Reading the interface between a nanobody and a bacterial DUF3862 protein

The surface this binder covers is built mostly from beta strands, with a few loop residues beside them, and it mixes exposed hydrophobic side chains with acidic and basic ones. It belongs to a DUF3862 domain-containing protein from bacteria, and the sequence shown may be a single domain of that protein. The binder is a nanobody (VHH) of 126 residues. Every structure and binding outcome described here is predicted by computation, and none is measured.

Target sequence: MKHILLGGLIALLLTGCGKLNRENYDKLKMGISYAEASSILGKAERCDDALGTTSCIWGDEGKNIKIRFIADKATFFSSEGIN

Starting binder sequence: EVQLVESGGGVVQPGGSLRLSCAASGFTFSDDYMYWYRQAAGIERELIASILPGGNTVYVDSVKGRFTISRDNSENTMYLQMNSLRAEDTGLYYCARERGPLGEIIFFDRGDEIYWGQGTLVTVSS

Predicted starting complex, target first:
């Protein structure tokens, strides 16, 4: 009888962090589309729709860029952990 | 305390015009994000227009070219000029402001994060 002990491995999903820097953040301009933002930052980690807006986040809790879109136009930007 | 009071609604024929006002108090009006929403009977409020810090404006496709949002910071008043009105524009129109600091806007998943006025009714009918 062969016993296989499989240890639990928690995979941490890190997306978008390599492109989250000041140079790329400074390329983001009011009114750009999601496609334009994605060409700079890559695919957003998460996007949520609420109250007629779409809010997307790239990165994680310690290092992120957040963009809100209305009618596919960026209307708000914020960042955390970006030098 | 934050207060928003809409006015200027009424009954108008298709093709007509109305100008809505949103008088604001209890916060510094300049450089804030402000919004117009509308709600037809039986459906959720829909965002129709926003005015951003610096004065840039955004419109959803259904009103673009017909509606103009503006504001007068000296009077703490936002406006919505509505032209070429259609029957589908009928509804209760609200101005709105976010409850918290603008940097906390990632998830608008509950209406209690927004300051709402009581609304002004616009009826477009023949």

Residues are numbered sequentially along each chain, without an antibody numbering scheme. Each candidate is made from, and compared with, the parent sequence, meaning the best design up to that point.

In the starting model, the binder's Tyr33 and Tyr35 in CDR1 hydrogen bond to the backbone of target Thr75 and to target Arg68, respectively. CDR2 lies against target Met30, Ile70 and Thr75, while framework residues cover target Leu51 and Gly52. From CDR3, Glu98 forms a salt bridge with target Arg68.

1. With asparagine in place of Leu52 in CDR2, and tryptophan in place of both Glu98 and Gly103 in CDR3, how well does this binder bind? Far less well than before, the prediction says. In the parent sequence, Leu52 rests on target Met30 and Thr75, Glu98 pairs with target Arg68, and Gly103 grazes target Phe76. The candidate cannot be placed reliably on the target. Lost packing, a lost salt bridge and added bulk could each contribute, and none of the substitutions is kept.

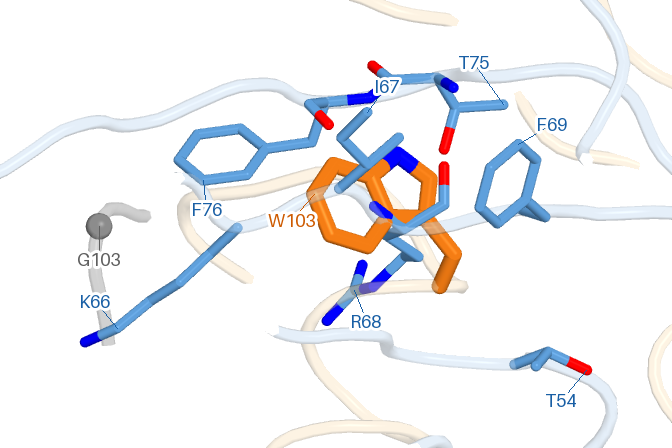
Tryptophan in place of Gly103, laid onto the earlier design's pose near target Arg68, Thr75 and Phe76, with the old side chain gray, the new one orange and target residues blue. Dashes in these pictures mark polar contacts in a single prediction; some don't hold up in repeat predictions, and the text doesn't count them.

2. Is the candidate with arginine in place of Phe107 in CDR3 a stronger or weaker binder than the parent sequence? Neither, as it is predicted to be about on par. In this model Phe107 only brushes target Asp48, and arginine finds no lasting partner, so little seems to be at stake. The binder's Ile114 also loses its contact with target Leu51. Phenylalanine stays.

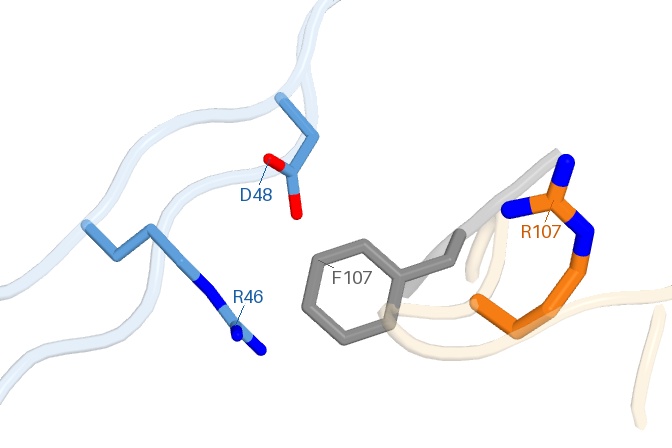
Arginine in place of Phe107, with target Arg46 and Asp48.

3. Suppose you are deciding whether to order the candidate with aspartate in place of Tyr33 in CDR1: does it bind better or worse? Far worse, by prediction. Tyr33 hydrogen bonds to the backbone of target Thr75 and leans on target Phe76, whereas the candidate has no trustworthy bound arrangement. Aspartate is probably too short to fill that space, and its carboxylate cannot donate a hydrogen bond as a hydroxyl can. Tyrosine is retained.

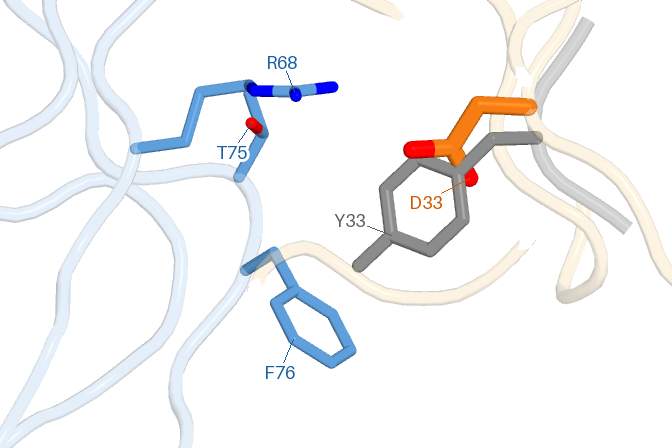
Aspartate in place of Tyr33, with target Arg68, Thr75 and Phe76.

4. Would tyrosine in place of Asn56 in CDR2 leave the nanobody binding any differently? Yes, it is predicted to bind more strongly. Asparagine hardly reaches target Met30, but tyrosine lies against both Met30 and Gly31 in that target loop. A broad ring suits a flexible methionine and the exposed backbone of a glycine, which plausibly explains the gain. This candidate becomes the parent sequence.

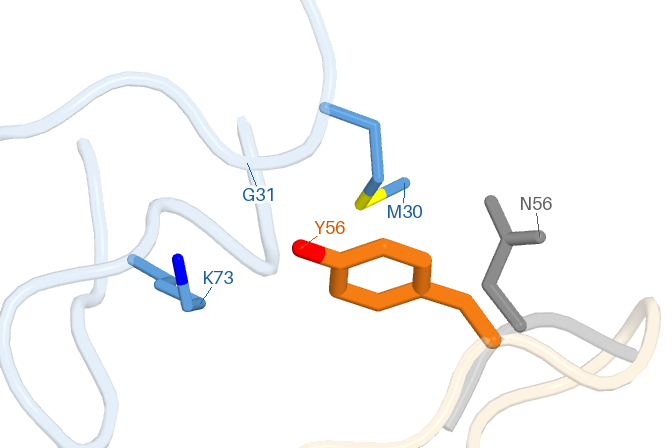
Tyrosine in place of Asn56, with target Met30, Gly31 and Lys73.

5. Can you tell whether the candidate with arginine in place of Tyr56 binds less or more avidly? Less avidly, according to the model. Arginine still reaches target Met30 but gives up target Gly31. Elsewhere, binder Leu52 leaves target Met30 and binder Arg110 loses a hydrogen bond to target Thr53, although binder Tyr33 and Ser50 gain contact with target Ile70. A flexible, charged chain appears to cover this loop less well than a ring, and Tyr56 stays.

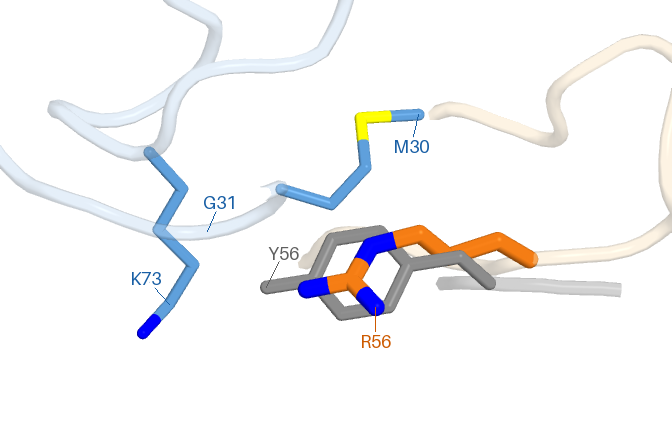
Arginine in place of Tyr56, with target Met30, Gly31 and Lys73.

6. How would you rate threonine in place of Ile114 in CDR3? Most likely neutral, with predicted binding about the same. Both side chains branch at the beta carbon and both touch target Leu51, so threonine seems an adequate stand-in. A backbone hydrogen bond appears between binder Phe107 and target Ser55 without a clear benefit. The parent sequence is unchanged.

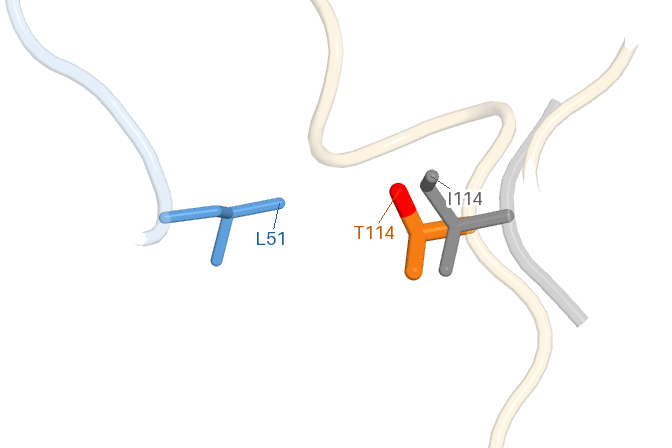
Threonine in place of Ile114, with target Leu51.

7. With glutamate in place of Phe107 in CDR3, how well does the binder bind? Probably about as well as before, the prediction suggests. In the current parent sequence, Phe107 nestles among target Ser55, Cys56, Lys66, Ile67, Arg68 and Phe76, with a backbone hydrogen bond to that arginine. Glutamate holds none of these contacts, and the binder shifts. Its Tyr33 and Tyr35 settle on target Ile70 and its Tyr35 bonds to target Arg68, while other contacts with target Thr75, Met30 and Arg68 disappear. The rearrangement may offset the missing ring, but the substitution is not kept.

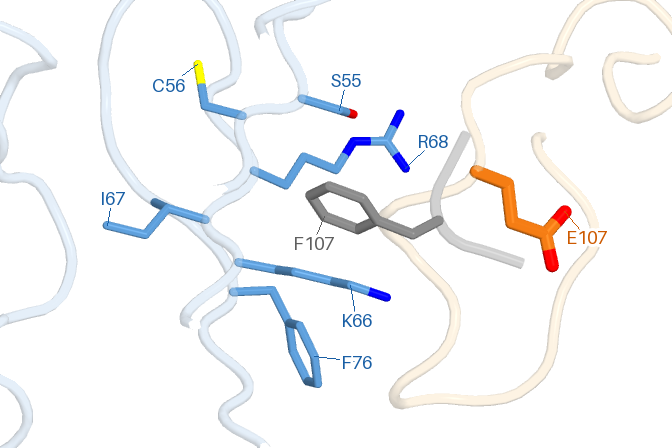
Glutamate in place of Phe107, with target Ser55, Cys56, Lys66, Ile67, Arg68 and Phe76.

8. Is the binder stronger or weaker with aspartate in place of Tyr56 in CDR2, plus serine in place of Arg110 and tryptophan in place of Glu113 in CDR3? Weaker, as computed. Aspartate only skims target Met30, where tyrosine covers the loop. Serine loses the arginine's hydrogen bonds to target Ala50 and Thr53 and its packing against target Leu51 and Arg68. Binder position 113 has no stable partner before or after, and the binder moves on the target. The losses at 56 and 110 are plausible causes but cannot be separated, and the candidate is set aside.

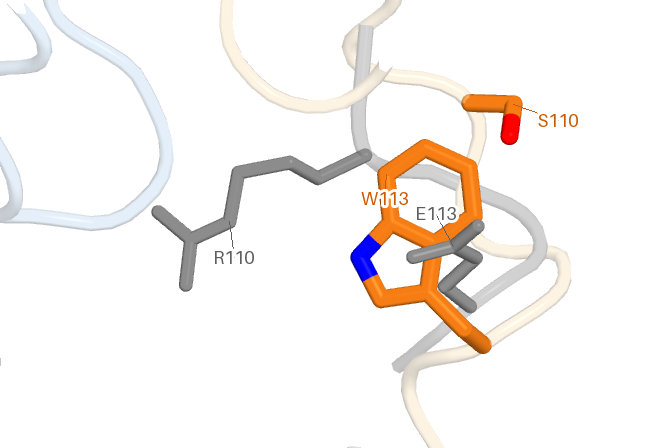
Serine in place of Arg110 and tryptophan in place of Glu113, with the old binder laid onto the new pose.

9. If you were ordering the candidate with arginine in place of Phe108 in CDR3, should you expect better or worse binding? Neither, since the prediction is about the same. Phe108 lies across target Arg46, Asp48, Ser55 and Ile57, while arginine makes only glancing contact with that aspartate. The gains and losses elsewhere match those of candidate 7, including the hydrogen bond from binder Tyr35 to target Arg68, and may again compensate. The parent sequence stands.

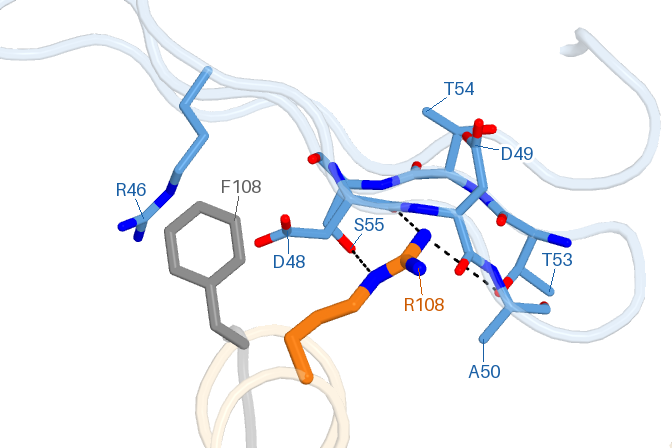
Arginine in place of Phe108, with target residues including Arg46, Asp48, Asp49 and Ser55.

10. Would aspartate in place of the same Phe108 make any difference? Yes, the nanobody is expected to bind more weakly. Aspartate keeps none of the ring's contacts, and binder Arg110 disengages from target Thr53 and Arg68, though the CDR1 tyrosines gain contacts with target Phe76 and Arg68. Because arginine is tolerated here, losing the ring is unlikely to be the whole explanation. A negative charge may be unwelcome near target Asp48. Phe108 remains.

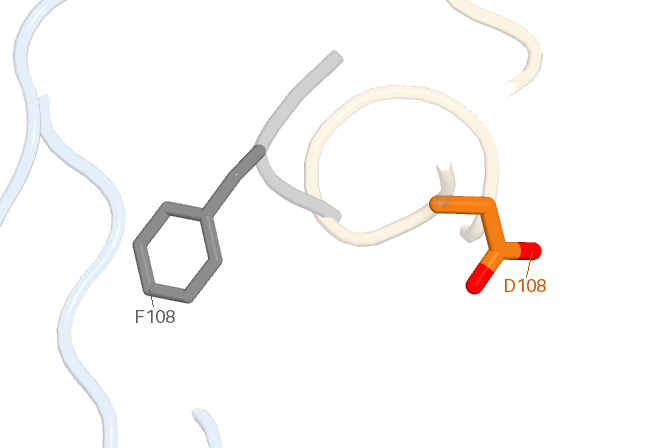
Aspartate in place of Phe108, with the old binder laid onto the new pose.

11. Does the binder hold on less or more avidly with lysine in place of Leu52, aspartate in place of Glu98 and glutamate in place of Phe108? Far less avidly in the prediction, which yields no dependable pose. Charges replace the hydrophobic side chains facing target Met30 and Thr75 on one side and target Asp48 and Ile57 on the other. The acid that pairs with target Arg68 is also shortened. Any of these could matter, and all are discarded.

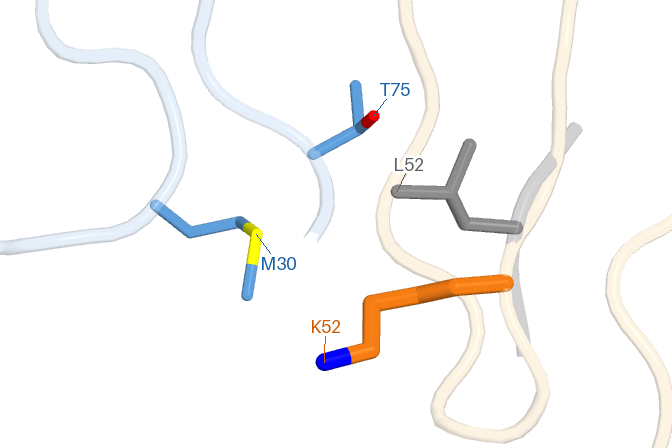
Lysine in place of Leu52, with target Met30 and Thr75.

12. How does tryptophan in place of Glu113 in CDR3 rate on its own? Most likely beneficial, as predicted binding improves. Neither side chain touches the target consistently, so direct contacts do not explain the result. Elsewhere, framework Trp116 comes to rest on target Leu51, and binder Arg110 trades its hydrogen bond to target Thr53 for packing, which hints at an indirect effect. Trp113 joins the parent sequence, even though it was also part of the weaker candidate 8.

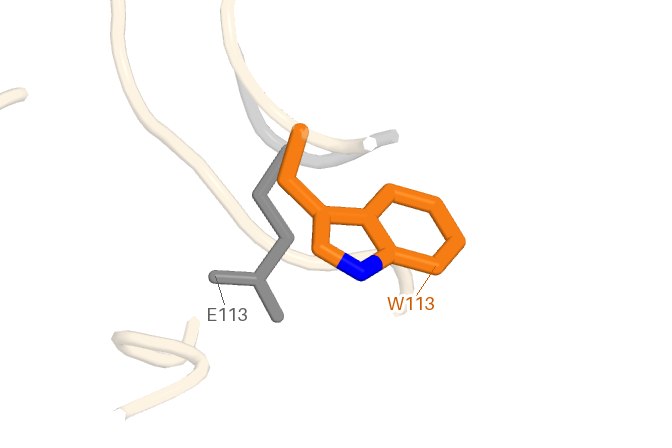
Tryptophan in place of the binder's Glu113.

13. How well does the binder bind with aspartate in place of Ser50, glutamine in place of Leu52 and leucine in place of Val58, all in CDR2? It is predicted to bind far less well. Aspartate presses on target Ile70, which serine only grazes. Glutamine keeps target Thr75 but loses Met30, and leucine adds target Lys73 to valine's contact with Ile70. The pose changes, and binder Phe107 loses target Ile67 and Arg68. Polar groups on a hydrophobic patch are a likely cause, though no single substitution can be blamed. None is carried forward.

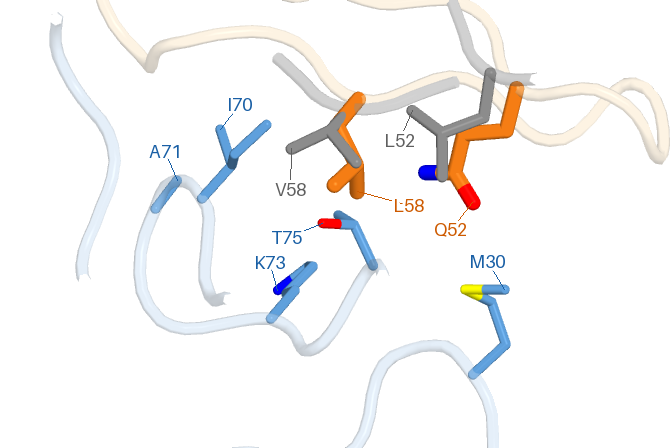
Leucine in place of Val58 and glutamine in place of Leu52, with target Met30, Ile70, Ala71, Lys73 and Thr75.

14. Is the candidate with glutamine in place of Arg110 in CDR3 stronger or weaker than the parent sequence? Neither, with modelled binding about level. Arg110 lies against target Thr53 and Arg68, bringing two positive charges close together. Glutamine removes that pairing and touches target Ala50 instead. The CDR1 tyrosines gain contacts with target Ile70 and Arg68, but binder Phe107 loses target Ile67, Arg68 and Phe76, so the effects may cancel. The parent sequence stays as it is.

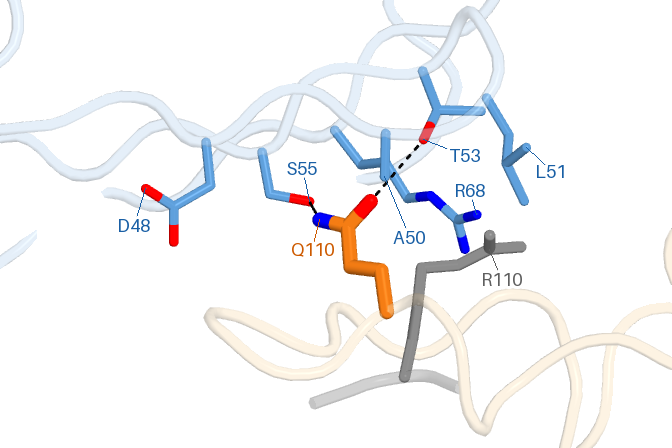
Glutamine in place of Arg110, with target residues including Ala50, Thr53 and Arg68.

15. Before ordering the candidate with phenylalanine in place of Tyr56, would you expect better or worse binding? Neither, as it is computed to be about the same. Tyrosine in this parent sequence contacts target Met30, and phenylalanine contacts target Met30, Gly31 and Thr75. Packing around target Ile70 increases, while binder Ile105 leaves target Phe76. The ring apparently matters more than its hydroxyl, and tyrosine is kept.

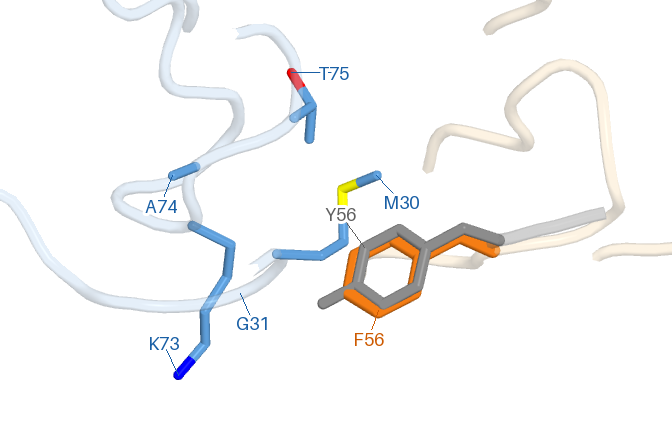
Phenylalanine in place of Tyr56, with target residues including Met30, Gly31 and Thr75.

16. Would tyrosine in place of Asp32 in CDR1, with phenylalanine in place of Arg110 and leucine in place of Ile114 in CDR3, change binding? Yes, it is predicted to be stronger. Phe110 spreads over target Asp48, Asp49, Ala50, Ser55 and Arg68, without the like charge that arginine brings to the last of these. Binder position 32 still has no regular partner, and position 114 still only brushes target Leu51. Binder Tyr33, Tyr35 and Ser50 also close onto target Ile70. Position 110 changes most visibly, but its contribution is not isolated, and all three substitutions are kept.

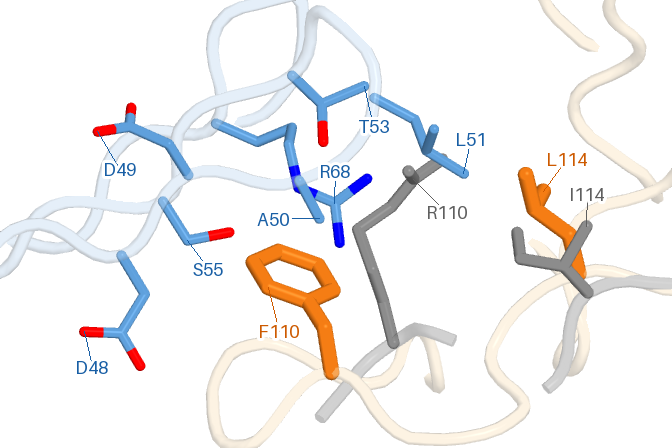
Phenylalanine in place of Arg110 and leucine in place of Ile114, with the old binder laid onto the new pose near target Asp48, Ala50, Leu51 and Arg68.

Candidate 16 is the best of the series, with a confidently modelled interface and predicted binding far better than the start. It differs from the starting binder by Tyr32, Tyr56, Phe110, Trp113 and Leu114.

Final binder sequence: EVQLVESGGGVVQPGGSLRLSCAASGFTFSDYYMYWYRQAAGIERELIASILPGGYTVYVDSVKGRFTISRDNSENTMYLQMNSLRAEDTGLYYCARERGPLGEIIFFDFGDWLYWGQGTLVTVSS

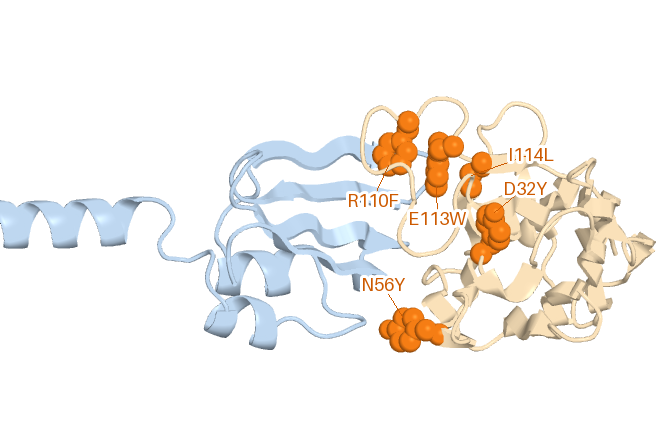
The whole final complex, with the target pale blue, the binder pale orange and the side chains that differ from the start as orange spheres.

Against this target, the predictions favor uncharged, largely hydrophobic cover for its Met30, Ile70 and Thr75. The binder supplies this with an aromatic ring at 56, either tyrosine or phenylalanine, alongside Tyr35, Ser50, Leu52 and Val58, and with Tyr33 bonding to the target backbone. Around target Arg68, the favored design keeps the salt bridge from Glu98 and adds nonpolar packing from Ile105, Phe107 and Phe110. Its Tyr37, Trp113 and Trp116 gather around target Leu51. Binder positions 107, 108 and 114 tolerate some change, even where the modelled contacts look extensive.

The predictions disfavor aspartate at binder positions 33 and 108, and arginine or asparagine at 56. They also disfavor the combinations that make Leu52 polar, replace Glu98 or put aspartate at 50 or 56, although those substitutions are never tested alone.